Biochemist: The target is a mammalian lipocalin/cytosolic fatty-acid binding domain-containing protein: MALARPPLLLLVLGLGLAGTQKTLEEVPVQPGFEARKVEGRWLTLRLAASHGNLVSPADPLRLSLHSIRTGAGGDVEFLLLWRGAGVCGGENVTVHPTQLPGQYHGSFEGGSMHVRFVSTDYSNLILHVRFEDEEVTSLWVLLARRKLEDPQWLGKYLGYVEKFHLQEAPVSNVGGQCPPPQ

The starting binder is a nanobody: QVKLEESGGGSVQAGGSLRLSCAASGHTSSRGYIGWFRQVPGKEREGVARISTSNGNTWYADSVRDRFTISQDNAKNTVYLQMNSLKLEDTAIYYCTLIEPRLGASLGLYLVWGQGTQVTVSS

Co-folded model of the target and the binder:
Amino acid sequence: MALARPPLLLLVLGLGLAGTQKTLEEVPVQPGFEARKVEGRWLTLRLAASHGNLVSPADPLRLSLHSIRTGAGGDVEFLLLWRGAGVCGGENVTVHPTQLPGQYHGSFEGGSMHVRFVSTDYSNLILHVRFEDEEVTSLWVLLARRKLEDPQWLGKYLGYVEKFHLQEAPVSNVGGQCPPPQ
Amino acid sequence: QVKLEESGGGSVQAGGSLRLSCAASGHTSSRGYIGWFRQVPGKEREGVARISTSNGNTWYADSVRDRFTISQDNAKNTVYLQMNSLKLEDTAIYYCTLIEPRLGASLGLYLVWGQGTQVTVSS
């Protein structure tokens, strides 16, 4: 159904905000977040999303985070590794700080994205990514410095999966099979 | 709609050279790869080379490394595969392929395949 009605942004803000408002209000950010402390290598332990295409066993996409860097302007850069259709590769995704520490904003073709560092002790990390284009897509990730699932952190992550009715996706850290781009 | 048009295939003697071209039209993304896969009839397609559309980084299969060179001309939306020191085992159908990870509602891999161009290497 085409939404030819102008302006869609006013409708989202004024009339149909219940789902959008609950989503924004219910996604926390780590109090006292320190971006430089998340720098370096991370392993993706769990991944869940609001869309079945990403989390479906039939979807071959494998996505993992390799590392995080910070920049002089407070930017955060994610090096993502992916594998699908017999090929693999990597991308850098740069996001920019917002007025809320631990919340970042970025752009992609056709839309915008919001990244929240939801909770971390800087050895474990729960990350939320929200894509906004034709639809809203939420992605939740449990990350750790070591390939070891801490039960407290797993429990916290699974709490969000249940709360937002997400579907988990298979995870494969692709770095050993597919070297990251330079 | 992205369309890929390959050209430059043909027959050549072992040790010779060919240059494949792949012209991309339609969608222009700053994220992804354009490259080549090849297929010997009755066998599965295998990756040959690819180049990042955003930063120019390249990848090559071990069997073609040091003999093949991939490059791009962004002004013409065209990717080239220079194939030198060709061997009998390089005989295959070569397919240009766009490989594009997508974010947002279409999160996943978007793949486009050309129609293929025959390369035949004879002794």

Where does it sit?

Structural biologist: Mostly against the target's strands. The binder's CDR3 covers a hydrophobic surface that includes target W82, V87, F108 and F131, while CDR1 and CDR2 meet the target strand running from C88 to N92. Numbering is sequential along each chain, with no antibody scheme. Every structure and binding outcome here comes from computation rather than experiment.

Biochemist: Each trial swaps binder residues in the best design so far, our baseline. First is G104->W, at a CDR3 glycine that grazes target F108, F131, D133 and T137. I only have budget for improvements. Does it qualify?

Structural biologist: It doesn't; predicted binding goes down. The variant has no reliable placement on the target, perhaps because an indole needs more room than the glycine leaves.

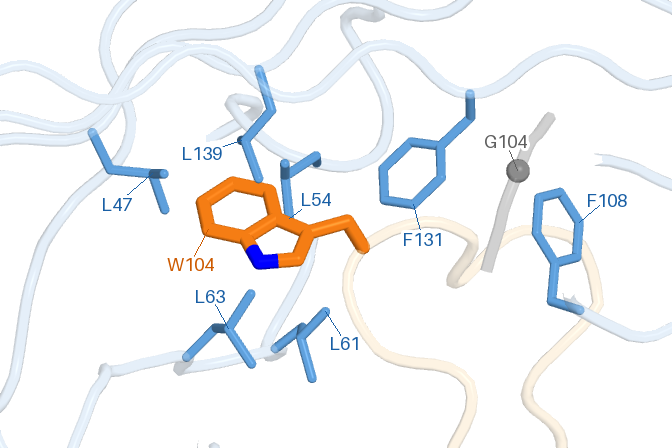
G104->W, laid onto the baseline's pose near target L61, F108 and F131, with the old residue gray, the new one orange and target residues blue. Here and below, any dashes link polar atoms that lie close in one sampled model; a bond that most other predictions lack is treated as absent in the text.

Biochemist: Binder G108, also in CDR3, brushes target L61. Evaluate G108->M: better, worse or equivalent?

Structural biologist: A worse binder, as modelled. Its position is too uncertain to assign contacts, but the loop may need glycine's backbone freedom here.

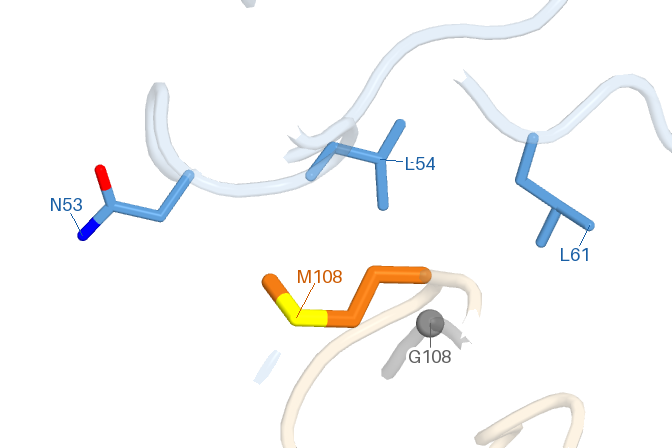
G108->M beside target N53, L54 and L61.

Biochemist: Back to the glycine near target F108 and F131. Is G104->I worse at binding than the baseline?

Structural biologist: Yes, it is predicted to be worse, and no dependable arrangement emerges. Isoleucine branches close to the backbone, which could crowd the target or restrict the loop.

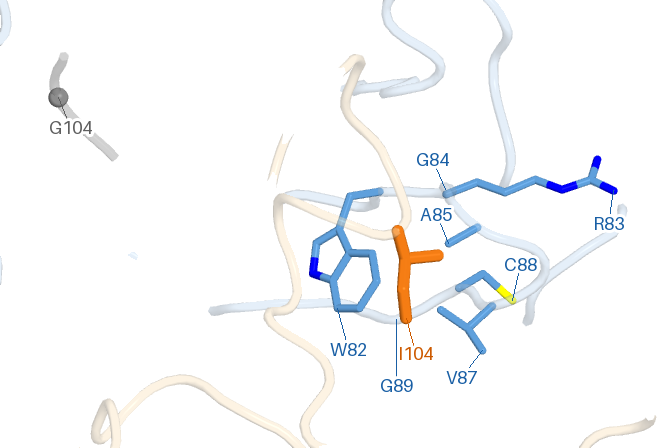
G104->I, laid onto the baseline's pose, with target W82, A85 and V87.

Biochemist: In CDR1, S29 makes only glancing contact with target E109. Verdict on S29->G?

Structural biologist: Neutral in the prediction, so the baseline stays. Glycine still skims target E109, suggesting that the hydroxyl adds little. Elsewhere, binder L109 gains contact with target L61, and binder Y33 loses its hydrogen bond to the target's G90 backbone.

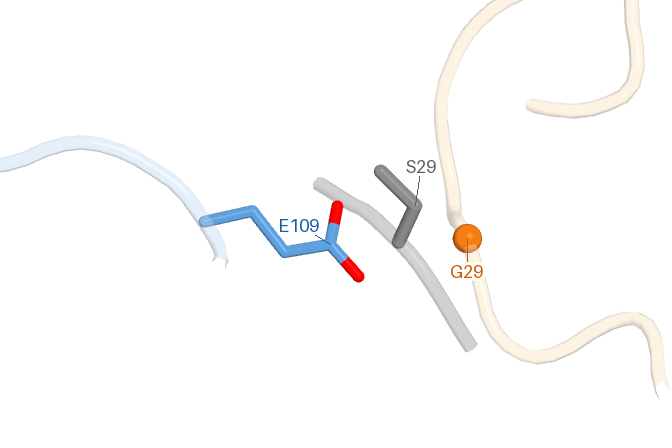
S29->G next to target E109.

Biochemist: G104->S puts a small polar side chain where glycine approaches target F131 and D133. Does that earn a place in my budget?

Structural biologist: It doesn't; expected binding drops, and the binding mode is unclear. Since even serine is unfavorable, I suspect either very tight space or a backbone shape that suits glycine.

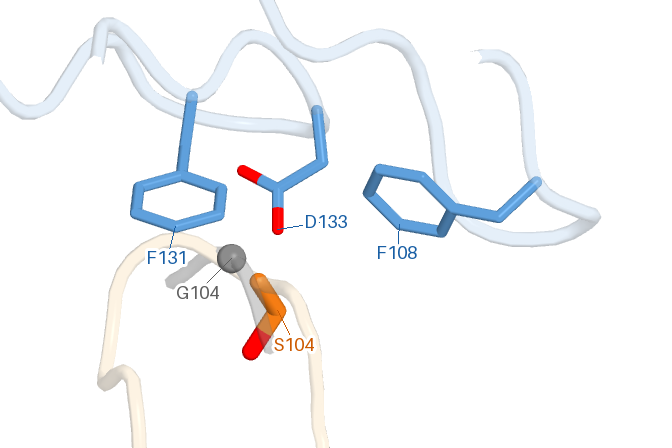
G104->S with target F108, F131 and D133.

Biochemist: Binder T28 in CDR1 has no consistent target contact, while L109 in CDR3 rests on target W82 and G84. How do you rate T28->I + L109->M?

Structural biologist: As a worse binder by prediction, with no trustworthy geometry. Flexible methionine might fit the target's tryptophan less snugly, but the effects of the two swaps can't be separated.

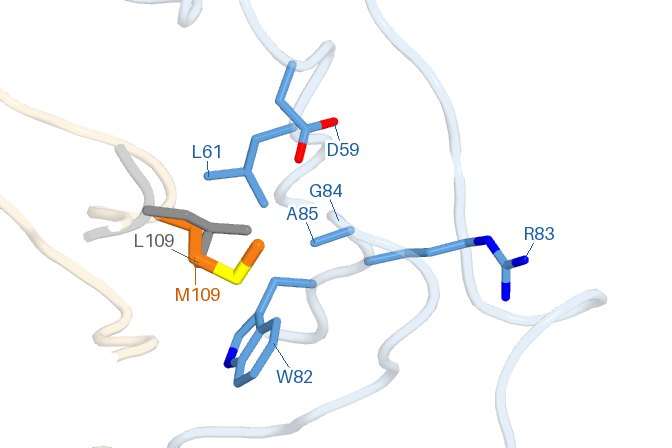
L109->M among target L61, W82, G84 and A85.

Biochemist: Target D133 is among the residues that binder G104 lightly contacts. Is G104->R worse than the baseline?

Structural biologist: Yes, computed binding is worse. The complex is too uncertain to support a salt bridge. Aromatic, branched, polar and charged replacements all lose here, which points toward a need for glycine itself.

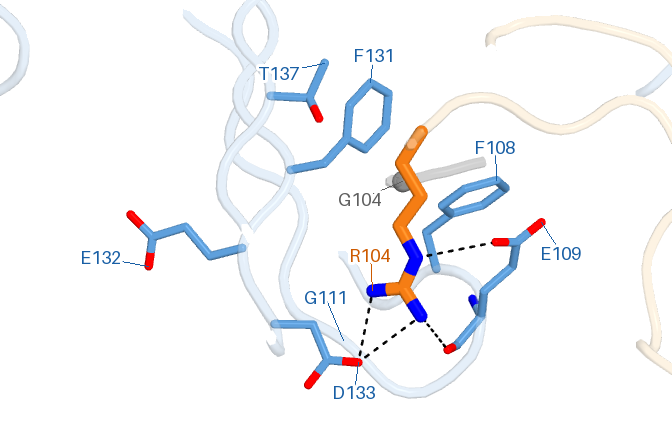
G104->R near target F108, E109, F131 and D133.

Biochemist: P101 in CDR3 lies against target W82 and E91. Your verdict on P101->R?

Structural biologist: Detrimental to predicted binding, with no clear docking position. Although target E91 offers an opposite charge, the surroundings are largely hydrophobic, and burying arginine there may be costly.

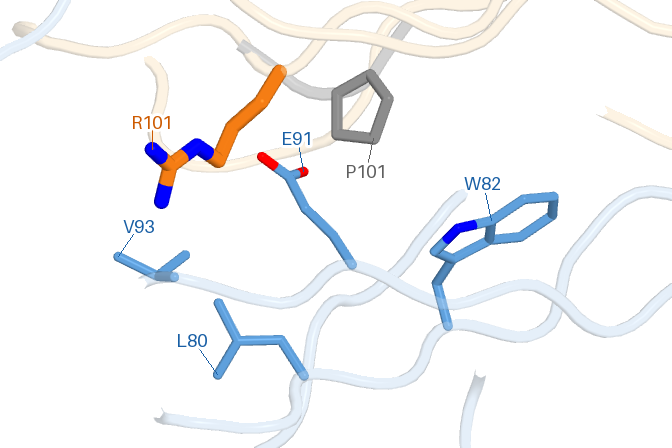
P101->R with target L80, W82, E91 and V93.

Biochemist: Binder I99, early in CDR3, nestles against target W82 and V87. Does I99->F qualify as an improvement?

Structural biologist: No, modelled binding falls, and the new contacts can't be read reliably. Both side chains are hydrophobic, so the likely problem is the ring's size or flat shape.

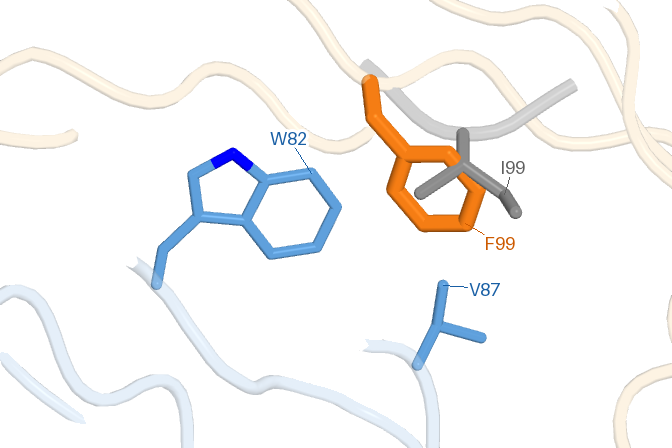
I99->F beside target W82 and V87.

Biochemist: L103 in CDR3 leans on the rings of target F108 and F131. Is L103->G better, worse or equivalent?

Structural biologist: Worse, the prediction says, and the nanobody has no well-defined seat. Removing the side chain probably sacrifices hydrophobic burial and loosens the loop.

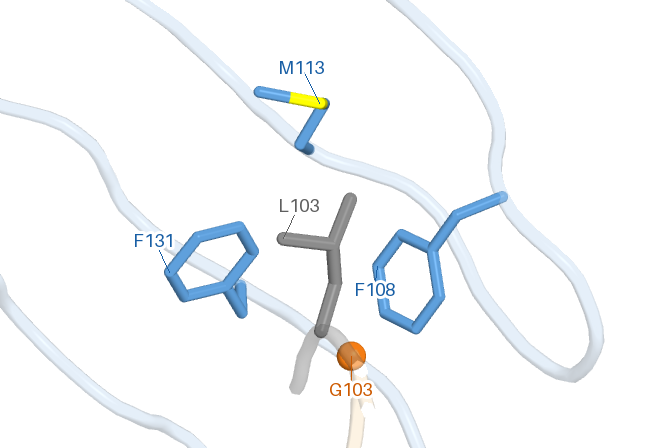
L103->G, laid onto the baseline's pose, with target F108, M113 and F131.

Biochemist: Take binder L109 alone, on target W82 and G84. Does L109->I bind worse than the baseline?

Structural biologist: No, it's predicted to bind better, and it becomes the baseline. Isoleucine keeps target W82 and trades G84 for R62. Binder Y33 picks up target V87 as framework F37 loses it, and binder Y33 and R50 give up their hydrogen bonds to the target backbone. Branching nearer the backbone may suit this surface, though these mixed changes don't clearly explain the gain.

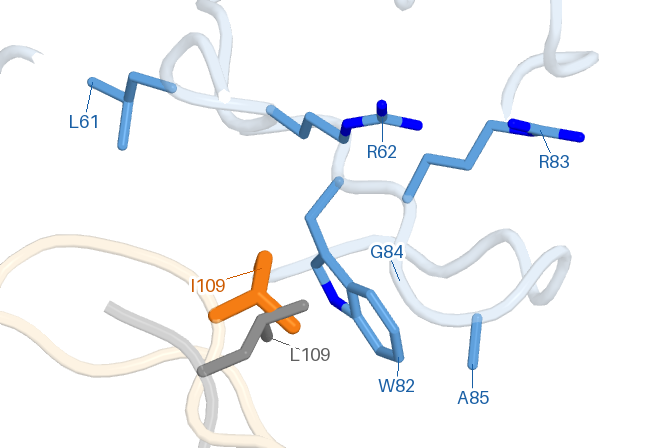
L109->I among target L61, R62, W82 and G84.

Biochemist: Farther along CDR3, L111 sits against target A85. Verdict on L111->W?

Structural biologist: Strongly detrimental to computed binding, so leucine stays. No convincing bound arrangement appears. This version of the loop may struggle to accommodate the indole, but there are no reliable contacts to confirm that.

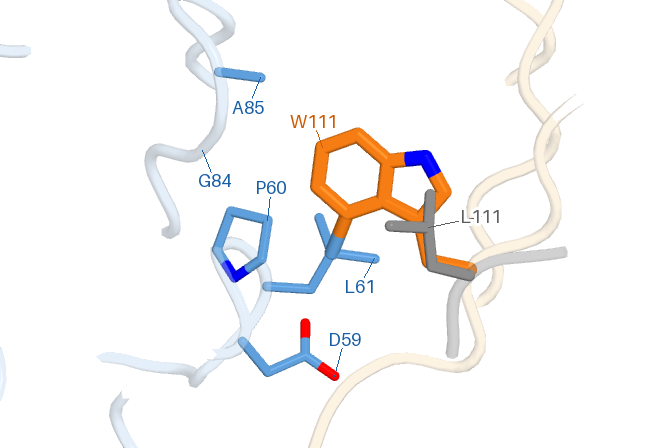
L111->W near target L61, G84 and A85.

Biochemist: Return to binder P101, against target W82 and E91. Is P101->F worth my budget?

Structural biologist: It is; predicted binding goes up, and F101 joins I109 in the baseline. The ring reaches target L63 and L80 and keeps E91, while leaving W82. Binder R31 and Y33 form hydrogen bonds to the backbone of target N92 and G90, respectively, though binder Y33 and R50 lose contact with target V87. An uncharged ring plausibly suits those leucines in a way that arginine doesn't.

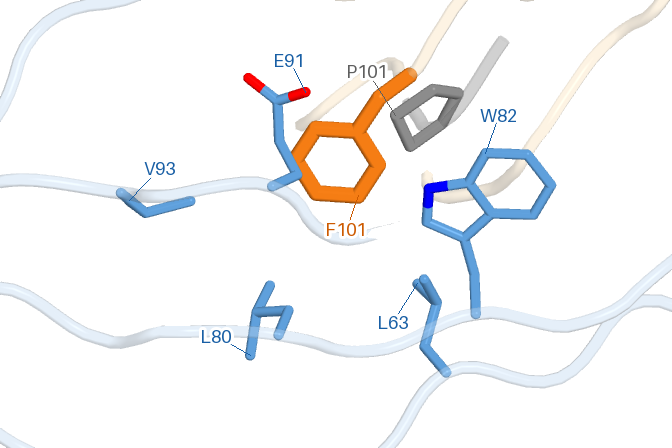
P101->F with target L63, L80, W82 and E91.

Biochemist: In this baseline, binder T28 still has no lasting partner, and L111 only grazes target A85. Evaluate T28->V + L111->W.

Structural biologist: A better binder, as modelled, and both swaps carry forward. Binder V28 makes no stable contact, while W111 spreads over target G84, A85 and V87. Binder G32 gains a backbone hydrogen bond to target E91, and binder R50 meets target V87.

The broader packing is a tempting explanation, but tryptophan alone fares far worse on the earlier baseline. Binder F101 may have changed how the loop sits, V28 may contribute, or both. Neither swap can take the credit alone.

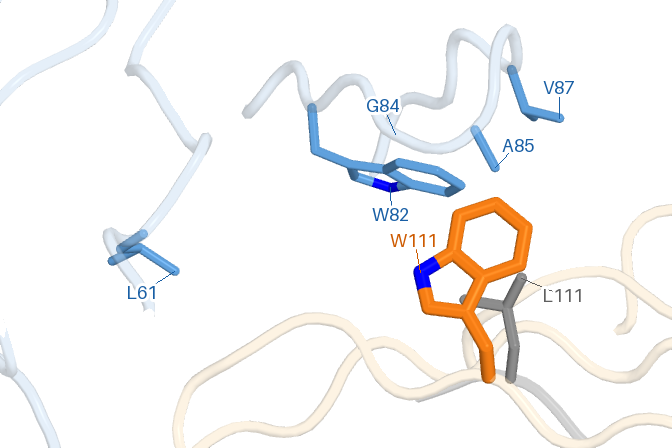
L111->W with target W82, G84, A85 and V87.

Biochemist: Binder L103 now contacts target V93 as well as F108 and F131. Is L103->W worse than the baseline?

Structural biologist: Yes, far worse in predicted binding. Tryptophan keeps those partners and adds target L80, and other CDR3 residues gain contacts with target L54 and L61. However, binder R31 and G32 lose their hydrogen bonds to target N92 and E91, and binder F37 leaves target V87. The larger ring may shift the nanobody at the expense of its hold on that strand.

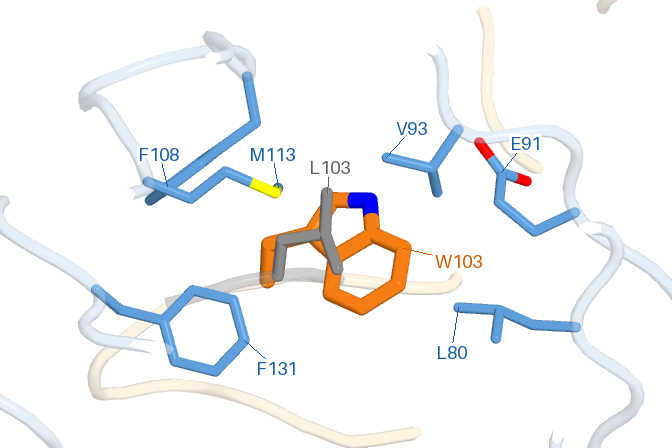
L103->W among target L80, V93, F108 and F131.

Biochemist: G32 in CDR1 hydrogen-bonds through its backbone to target E91. What's the verdict on G32->T?

Structural biologist: Neutral for expected binding, so glycine stays. Threonine has no persistent target contact. Binder Y33 gains a hydrogen bond to target E91, binder R50 gains one to the target's C88 backbone, and binder F37 meets target A85. Meanwhile, target G89 loses packing from binder Y33, and target V87 from binder R50 and W111. The gains and losses seem to cancel.

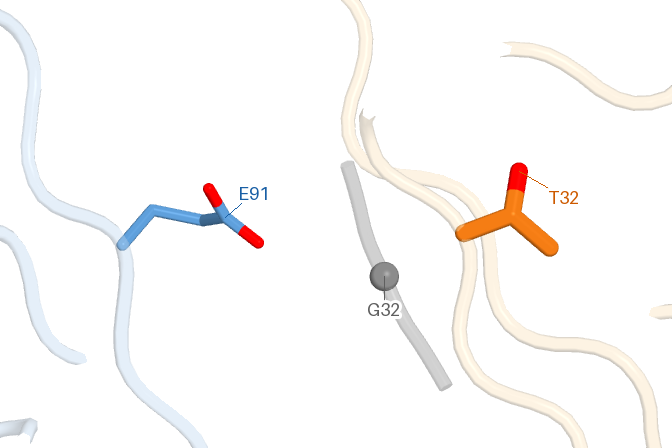
G32->T next to target E91.

Biochemist: L103->V shortens the leucine that lies on target V93, F108 and F131. Does it qualify for the budget?

Structural biologist: It doesn't; computed binding goes down. Valine holds both target phenylalanines but loses V93. Binder F101 takes up that contact and binder L107 meets target L54, while binder Y33 loses its hydrogen bond to target G90. With glycine and tryptophan also unfavorable, leucine seems to provide enough reach without crowding.

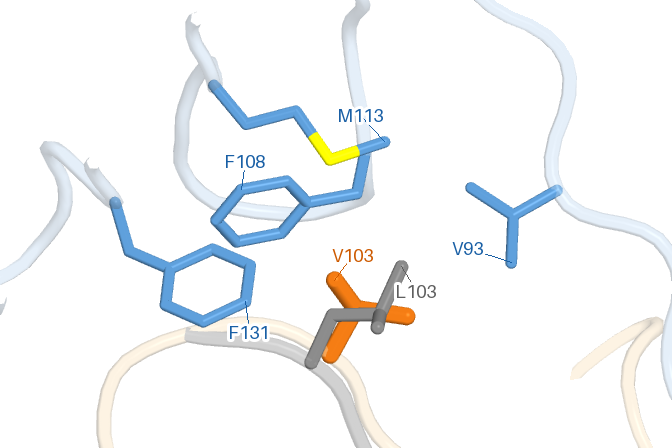
L103->V with target V93, F108, M113 and F131.

Biochemist: Which design comes out best overall?

Structural biologist: The one carrying T28->V + P101->F + L109->I + L111->W. It is predicted to bind far better than the starting nanobody, with moderate confidence in the modelled interface.

Its sequence is: QVKLEESGGGSVQAGGSLRLSCAASGHVSSRGYIGWFRQVPGKEREGVARISTSNGNTWYADSVRDRFTISQDNAKNTVYLQMNSLKLEDTAIYYCTLIEFRLGASLGIYWVWGQGTQVTVSS

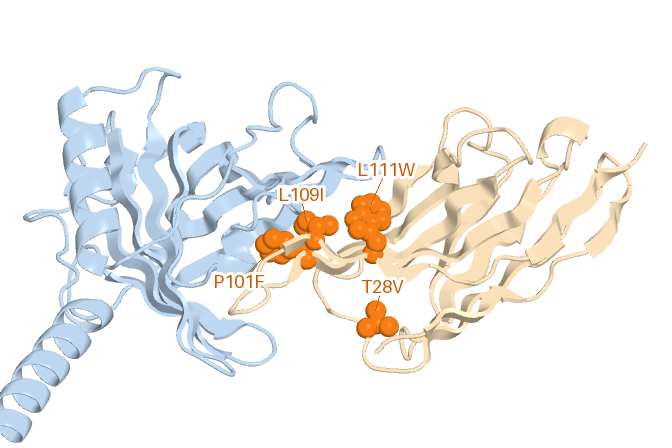
The whole final complex, with the target pale blue, the binder pale orange and the side chains that differ from the start as orange spheres.

Biochemist: So what does this target want from a binder?

Structural biologist: The predictions favor a hydrophobic CDR3 with closely matched shapes. They prefer isoleucine at binder positions 99 and 109, both against target W82, and phenylalanine at 101, reaching target L63 and L80. At 103 they prefer a medium-sized leucine on target V93, F108 and F131. Tryptophan at 111 covers target G84, A85 and V87, but is favored only in the design that also has V28 and F101.

Around that core, binder F37 and R50 rest on target V87, and binder L107 on target L61. The polar contacts largely involve backbone atoms: binder R31, G32 and Y33 hydrogen-bond along target G90 to N92, and binder A105 to target D133. Binder H27 adds a hydrogen bond to target E109.

The predictions also favor keeping glycine at binder 104 and, on thinner evidence, at 108. They argue against arginine at 101, phenylalanine at 99, and either shrinking or enlarging the leucine at 103. Added bulk looks most useful where it reaches hydrophobic surface while leaving CDR1's hydrogen bonds to the target strand in place.